Designing a minibinder against a DUF4625 domain

A lysine stands out among the hydrophobic side chains and serines of a beta-strand surface on this target, a DUF4625 domain-containing protein from Chitinophagaceae. The binder is a helical miniprotein of 88 residues. All structures and binding effects here are computed predictions, not bench measurements.

Target sequence: MKRNLPVLALFIVLFSGCKKDHGEAPDTTPPVIMLISPSNNQGFALGQSISIVASISDQSKIEEIHLEIINATTGAFLIHEHYVPDSSIYKLASSYTAASAATYKIKVEADDAKGNSSETEVSVKVN

Starting binder: DAEQESQRAMIEFFERVARELRSDMPEGELYERMADAVLDYLEENGELELYRNPEAMQELFREVIAELRANGGKLDPAEMIRKLRARQ

The predicted pose of the binder on its target:
């Protein structure tokens, strides 16, 4: 175990020098999330399917995407979905049908491989 | 010149939307096709006007669907661009 640390430390120093060959600053641009549907404050009938569609892009690589659906009236977490696109673009297309009349929050979060994050949230009313 | 390229890209985006979306499509399919158009736009043009106010774009997408259905599939790309820019 301890014998690997000296080799790893030397390796890190050499790689740090290689980054300067390009002379570019690190990418700090977070992912772009364009939530196409639903719209904030959109109304739905009980039992109606809610289409959740987003276009997500990043100048580097999207590492993780999280979709959360929360009953904002009760605070209950209903959905937590996780995607690992391993790409610079991703189309999120999911659906949800609410069993109860309530206000719901729909959150989409994206993290890139450079440690930048973006988040968008809308509220919808069912019934 | 950069302004001209941005204007052309925005016109092409909304002209694509007007051409590809049909008034008889299910709502979910309309949203997915819009998402595809947005991804192609972002890949080709990078950080452009579509990013500046995501809420404005979201509201505009709802208006596009409503207008598509009210006008029998006819959209005015120039009007959509003006509405988007007025919300930026």
């Amino acid at each position: 175990m301890k014998r690997n640390l000296p080799v790893l430390a030397l390796f890190i120093v050499l790689f740090s020098g290689c980054k300067k060959d390009h002379g570019e600053a690190p990418d700090t641009t977070p992912p772009v999330i364009m939530l196409i549907s639903p719209s904030n404050n959109q109304g739905f009938a009980l039992g109606q399917s809610i289409s959740i569609v987003a276009s997500i892009s990043d100048q580097s690589k999207i590492e993780e995407i999280h979709l959360e659906i929360i009953n904002a009236t009760t605070g209950a977490f209903l959905i937590h979905e996780h995607y690992v696109p391993d790409s610079s673009i991703y189309k999120l297309a999911s659906s949800y049908t609410a069993a109860s009349a309530a206000t719901y929050k729909i959150k989409v979060e994206a993290d890139d491989a450079k440690g930048n994050s973006s988040e968008t949230e809308v509220s919808v009313k069912v019934n | 010149d950069a302004e001209q390229e941005s204007q052309r890209a925005m016109i092409e985006f909304f002209e694509r939307v007007a051409r590809e979306l049909r008034s008889d499509m299910p709502e979910g399919e309309l949203y997915e096709r819009m998402a595809d158009a947005v991804l192609d736009y972002l890949e080709e043009n990078g950080e452009l006007e579509l990013y500046r106010n995501p809420e404005a774009m979201q509201e505009l997408f709802r208006e596009v669907i409503a207008e598509l259905r009210a006008n029998g599939g006819k959209l005015d790309p120039a009007e959509m661009i003006r509405k988007l820019r007025a919300r930026q």

The lysine is target K91. The starting design lays helix 2 across it and the neighboring strands, with helices 3 and 4 adding contacts. Mutations are always in the binder, and each round is compared with the current lead, initially this design.

Round 1 is E32→Q + D36→N. Both helix 2 acids form salt bridges with target K91, and E32 also touches target V53 and A93. The predicted result is a large setback. The variant cannot be placed reliably on the target. Amides keep the shape but lose the charge, so the attraction to the lysine probably matters.

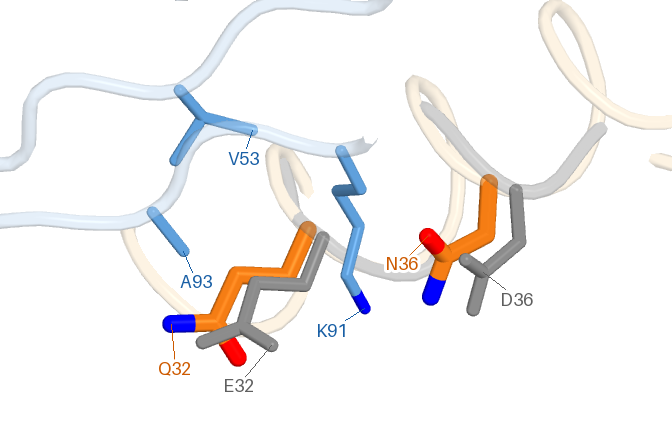
E32→Q + D36→N overlaid on the earlier pose near target V53, K91 and A93, with old side chains gray, new ones orange and target residues blue. These views use one predicted model apiece and draw its polar contacts as dashes; the description keeps to bonds found in a majority of the models.

Round 2 is A35→L + Q58→T. A35, on helix 2, touches target K91, and its backbone hydrogen-bonds to target S55. Q58, on helix 4, bonds to the backbone of target L35, P38 and N40. The computed verdict is unfavorable. The binder docks differently, with the leucine against target I36, S55 and K91 and the threonine bonded to the target I36 backbone. Leucine may be too bulky for so close an approach.

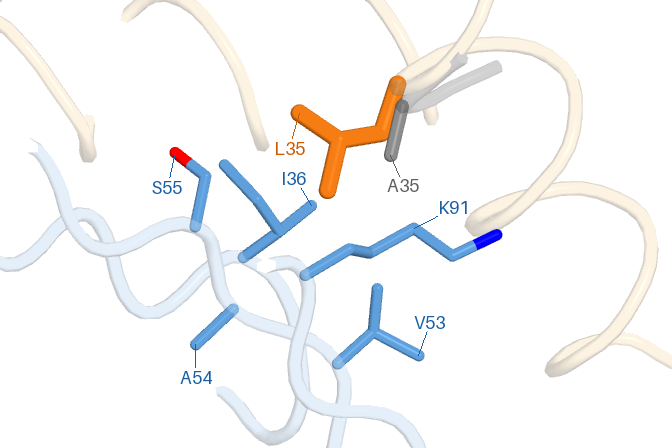
A35→L near target I36, S55 and K91, with the old binder overlaid on the new pose.

Round 3 is Y51→R + K83→R. Y51, on helix 3, rests on target V32, while K83, on helix 5, makes no lasting contact. The variant is expected to come out ahead, and becomes the current lead. R51 hydrogen-bonds to the backbone of target P30, and R83 stays out of the interface. A long donor reaching an exposed loop carbonyl is a plausible reason, though the mutations are not separated.

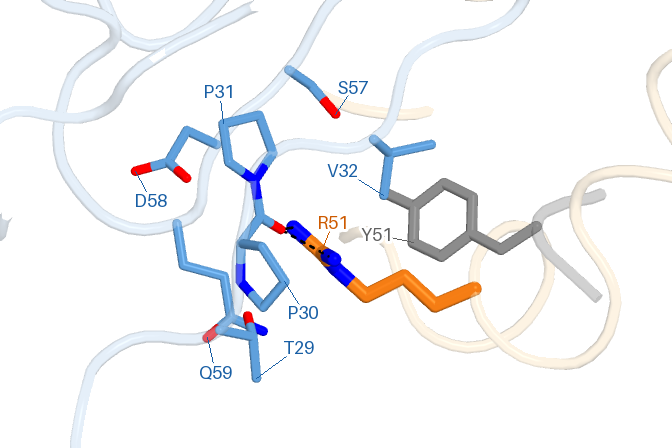
Y51→R beside target T29, P30 and V32.

Round 4 is L42→Y + E47→D + A78→E. L42, on helix 2, touches target S57, E47, on helix 3, hydrogen-bonds to that serine, and A78 is away from the interface. This variant is predicted to bind more tightly and takes over as the current lead. Y42 spans target S57 and I89 and bonds to the target D58 backbone, D47 bonds to target Q59, and E78 touches nothing on the target. Tyrosine seems to suit this edge by offering both a ring and a hydroxyl, but the credit belongs to the set.

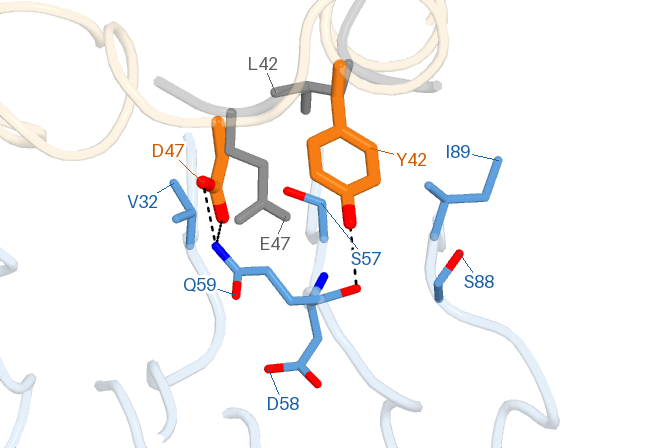
L42→Y + E47→D near target S57, D58, Q59 and I89.

Round 5 is L39→M + R51→F. L39, on helix 2, contacts target S55, I89 and K91, and R51 now engages target T29, P30 and V32. The modelled complex seems far more loosely bound. M39 trades target S55 for Y90, and F51 makes no lasting contact. Phenylalanine cannot replace the arginine's hydrogen bonds, which may explain part of the loss.

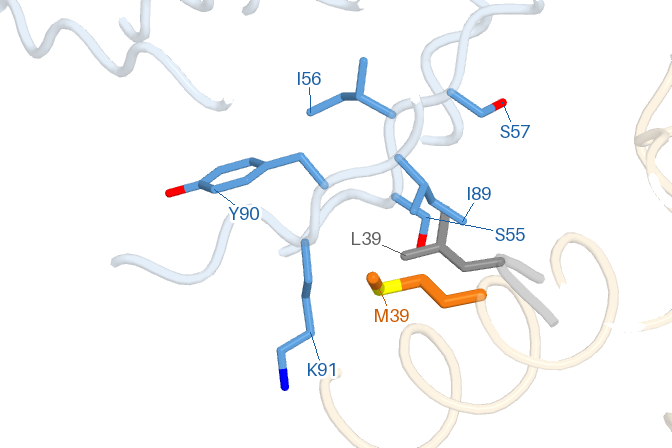
L39→M near target S55, I89, Y90 and K91.

Round 6 is Y42→Q + E43→S. Both helix 2 residues lean on target I89, and Y42 also reaches target S57 and D58. The prediction is a large setback. Q42 bonds to target S57, and S43 only grazes target I89. Leaving that isoleucine poorly covered probably costs more than the new bond returns.

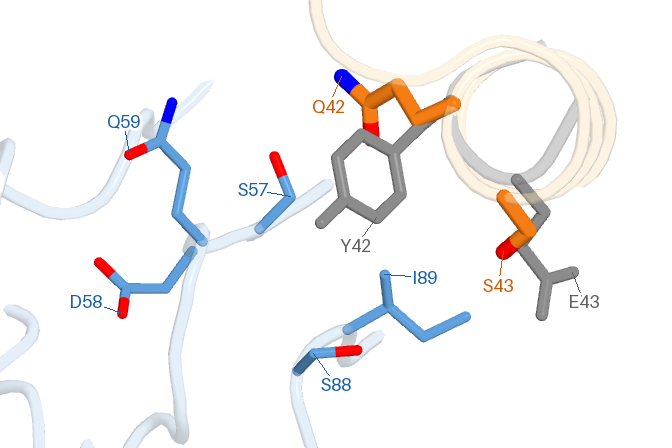
Y42→Q + E43→S near target S57, D58 and I89.

Round 7 is L39→N + R62→K. L39 lies over target S55, I89 and K91. R62, on helix 4, bonds to the target L35 backbone and touches target I36 and S39. The computed verdict is unfavorable. N39 bonds to target S55 and the Y90 backbone, while K62 keeps only target S39. The new polar contacts apparently cannot make up for leucine's greasy surface and arginine's backbone bond.

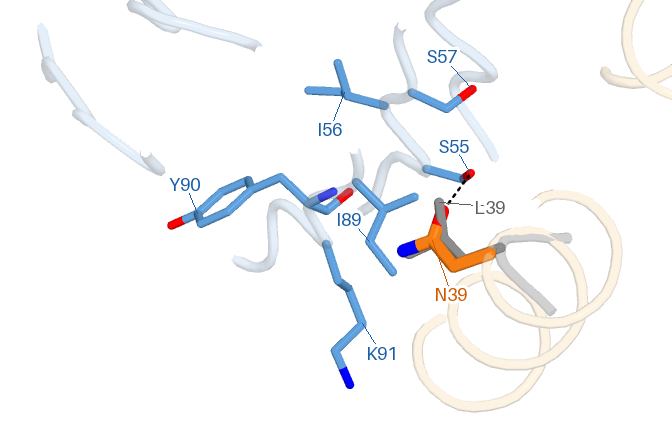
L39→N near target S55, I89 and Y90.

Round 8 is E32→S + A35→L, replacing an acid paired with target K91 and the alanine tucked against target S55. The variant is expected to fall far behind the current lead. In a different docking, S32 hydrogen-bonds to target K91 and the leucine meets target V53, A54, S55 and K91. Lost charge and added bulk could both contribute.

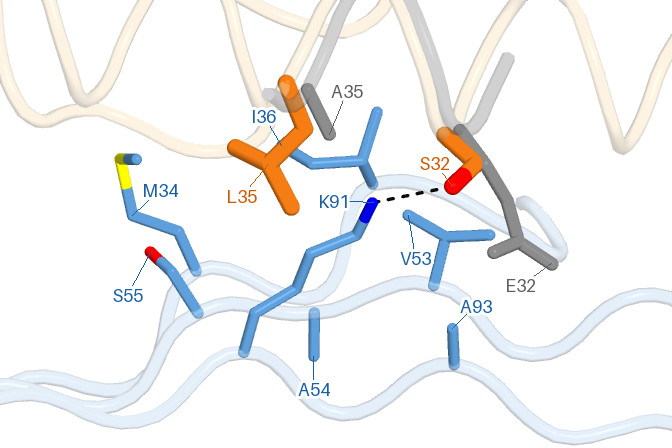
E32→S + A35→L near target V53, S55 and K91, with the old binder overlaid on the new pose.

Round 9 is L48→E + I81→V, on helices 3 and 5, where neither residue has a lasting target contact. Predicted binding is tighter, so this becomes the current lead. The new residues stay out of the interface too, although binder R62 gains a bond to the target I36 backbone. Direct contacts at the mutated positions do not explain the gain.

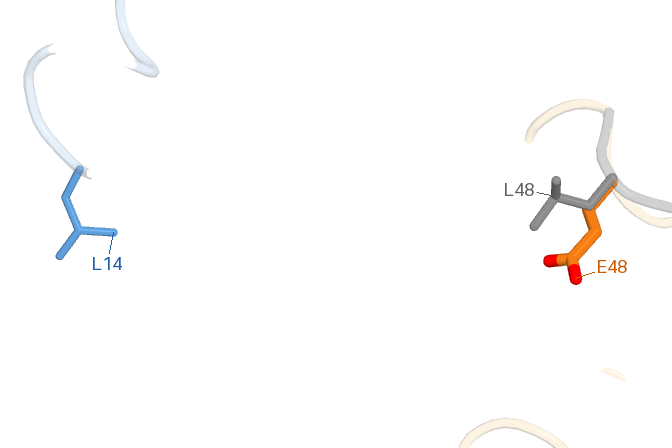
L48→E with target L14.

Round 10 is Y31→V + R51→T. Y31, on helix 2, covers target I36, S37, S51 and V53, and R51 bonds to target T29 and P30. The complex seems more loosely bound in the prediction. V31 no longer reaches target S51, and T51 touches target M34 instead of the loop. Both replacements look too short.

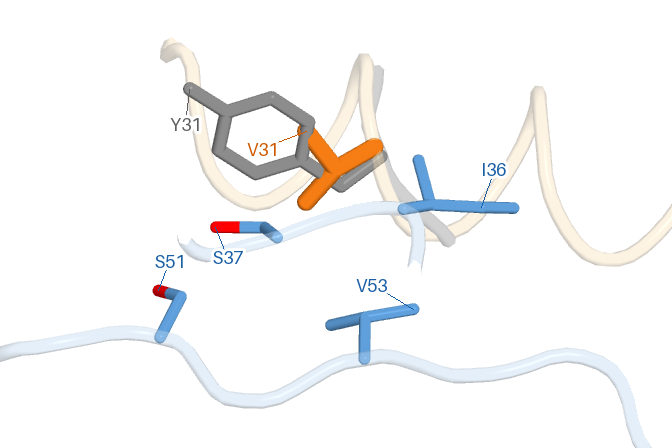
Y31→V near target I36, S37, S51 and V53.

Round 11 is E43→P + Q58→E. E43 touches target I89, while Q58 rests on target M34 and L35 and bonds to the latter's backbone. The computed outcome is a large setback. No dependable binding arrangement emerges. Proline may distort helix 2, and glutamate cannot donate a hydrogen bond to a backbone carbonyl.

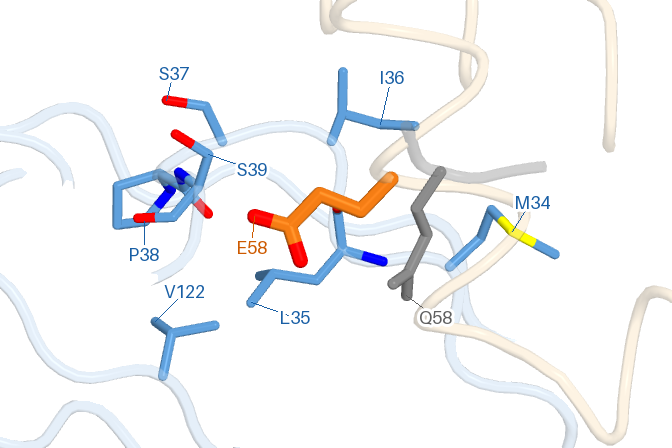
Q58→E overlaid on the earlier pose near target M34, L35 and I36.

Round 12 is Y42→H + Q58→F. The old residues bond to the backbone of target D58 and L35, respectively. The predicted verdict is strongly unfavorable. H42 still touches target S57 and I89, and F58 lies on target L35, I36 and S39, but both backbone bonds are gone. Surface contact alone seems insufficient.

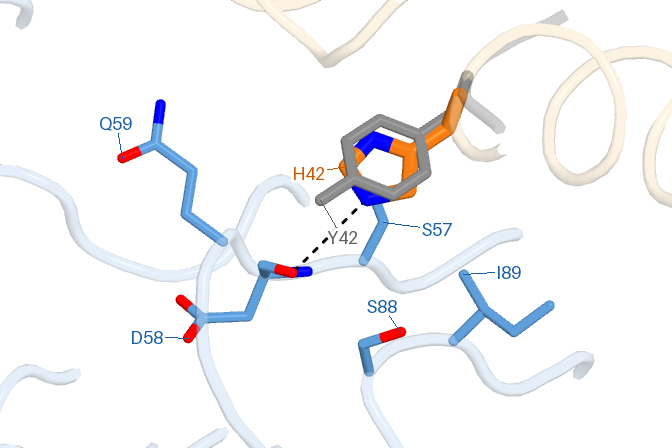
Y42→H near target S57, D58 and I89.

Round 13 is M57→R + R62→Y, both on helix 4. M57 rests on target M34, and R62 bonds to the backbone of target L35, I36 and P38. The variant is expected to land far behind the current lead. The binder shifts, and neither new residue holds a contact. Probably a charge suits the methionine patch poorly, and tyrosine cannot reproduce arginine's spread of donors.

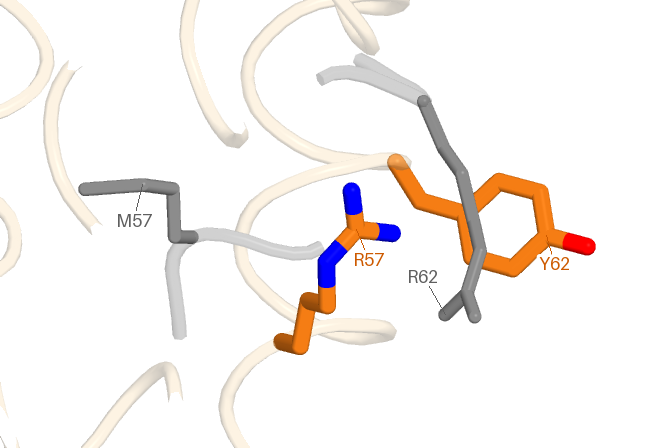
M57→R + R62→Y with the old binder overlaid on the new pose and no target residue near enough to draw.

Round 14 is E20→D + D47→P + R62→Q. E20, on helix 1, is outside the interface, D47 bonds to target Q59, and R62 holds the backbone around target I36. Predicted binding is much weaker. The binder slides, P47 meets target V32, Q62 only brushes target S39 and Q42, and D20 remains uninvolved. Losing polar anchors on both flanks is a likely cause.

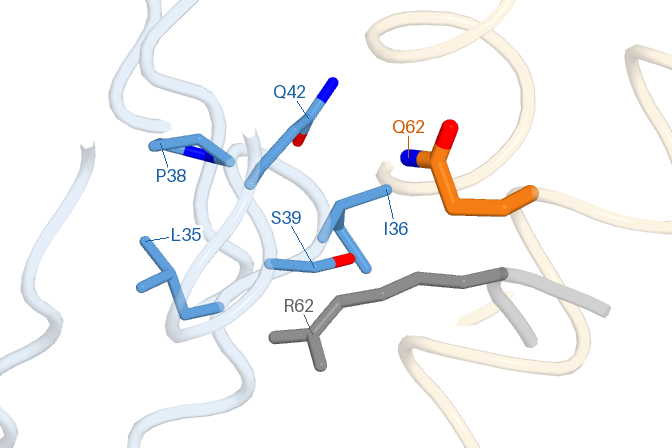
R62→Q near target L35, I36, S39 and Q42.

Round 15 is Y42→N + R51→M + R62→N, replacing residues that bond to the target backbone at D58, at P30 and around I36. The modelled complex seems looser. N42 bonds to target S57, N62 bonds to target S39, and M51 lies on target V32 and M34. These nearby serines and hydrophobic residues appear to be poorer holds than the backbone.

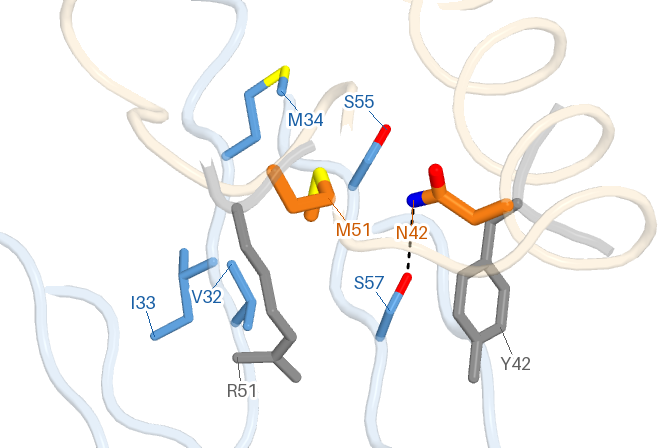
Y42→N + R51→M near target V32, M34 and S57, with the old binder overlaid on the new pose.

Round 16 is Y31→L + A35→L. Y31 covers the patch around target I36 and V53, and A35 sits against target S55 and K91. The prediction is a large setback. The binder docks another way, with L31 only skimming that patch and L35 against target I36, A54, S55 and K91. Bulk at binder position 35 may be keeping the helix from settling.

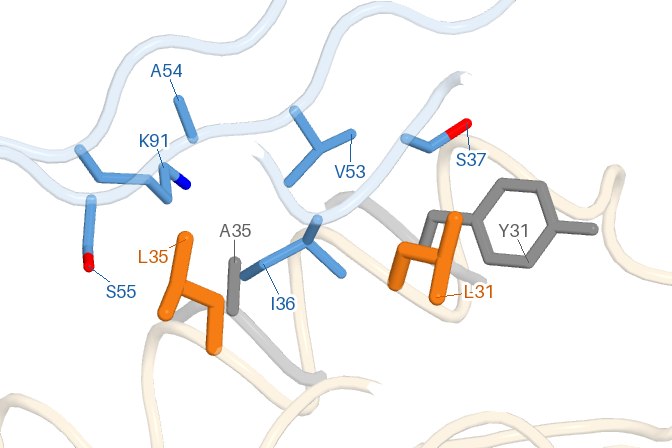
Y31→L + A35→L near target I36, V53 and S55, with the old binder overlaid on the new pose.

Round 17 is E32→L + L50→H + P54→S. E32 pairs with target K91, L50 on helix 3 touches target M34, and the loop residue P54 grazes that methionine. The computed verdict is strongly unfavorable. The variant has no trustworthy placement. It gives up a salt bridge, hydrophobic cover and loop rigidity together, and any of them could matter.

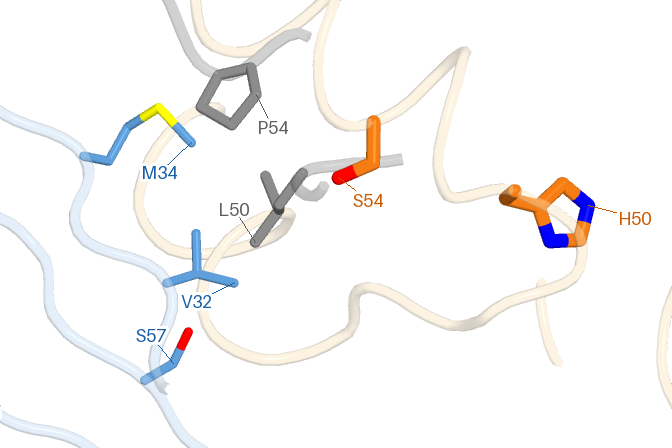
L50→H + P54→S overlaid on the earlier pose near target V32, M34 and S57.

Round 18 is Y42→E + Q58→W. Y42 engages target S57, D58 and I89, and Q58 engages target M34 and L35. The variant is expected to finish far behind the current lead. W58 keeps the glutamine's contacts, including the backbone bond, whereas E42 loses touch with the target. That points toward the missing tyrosine, although tryptophan's bulk may also hurt.

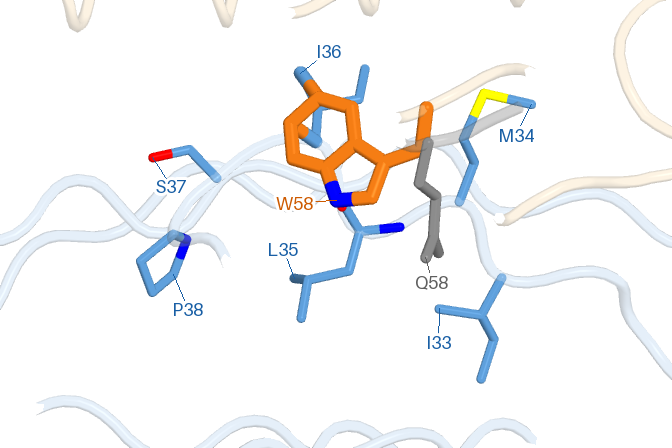
Q58→W near target M34, L35 and I36.

Round 19 is A35→L + L50→M. A35 nestles against target S55 and K91, and L50 touches target M34. Predicted binding is much weaker. The docking changes, with the new leucine on target I36, S55 and K91 and M50 only brushing target V32. Every A35→L variant changes the docking and loses, whatever accompanies it, which suggests there is little room here.

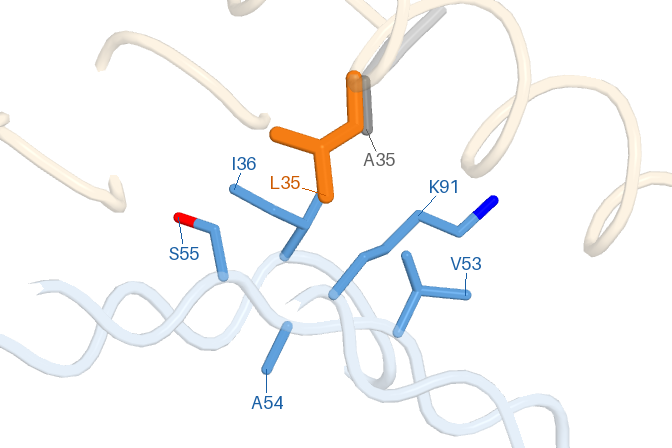
A35→L near target I36, S55 and K91, with the old binder overlaid on the new pose.

The best design overall comes from round 9 and carries L42→Y + E47→D + L48→E + Y51→R + A78→E + I81→V + K83→R. Its interface is modelled with confidence, and it is predicted to bind far better than the start.

Final binder: DAEQESQRAMIEFFERVARELRSDMPEGELYERMADAVLDYYEENGDEELRRNPEAMQELFREVIAELRANGGKLDPEEMVRRLRARQ

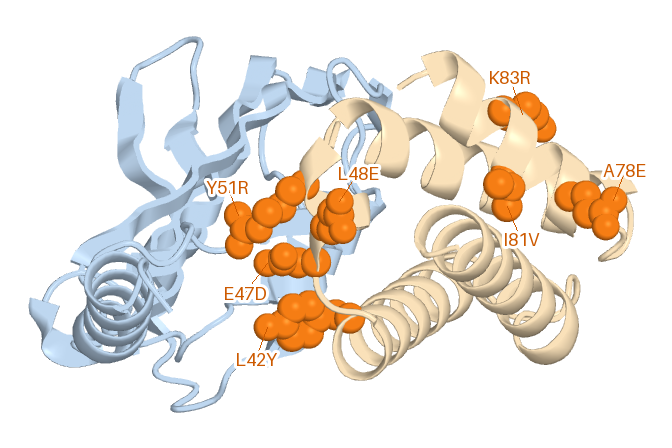
The final complex, with the target pale blue, the binder pale orange and side chains that differ from the start as orange spheres.

The predictions favor a binder whose helix 2 lies close against the strands. That means acids at binder positions 32 and 36 for target K91, a small alanine at 35 beside target S55, and leucine at 39 against target I89. They favor tyrosine at 31 over target I36 and V53, and tyrosine at 42 to cover target I89 while reaching the D58 backbone.

On the flanks, the favored binder has D47 for target Q59, hydrophobic L50, M57 and F61 around target M34, and long hydrogen-bond donors for the target backbone: R51 at P30, Q58 at L35, and R62 along L35, I36 and P38. Since mutations always come in groups, these individual preferences are inferences. The predictions argue against neutralizing the acids, enlarging binder A35, shortening the tyrosines, replacing the interface arginines, or putting proline into the contacting helices.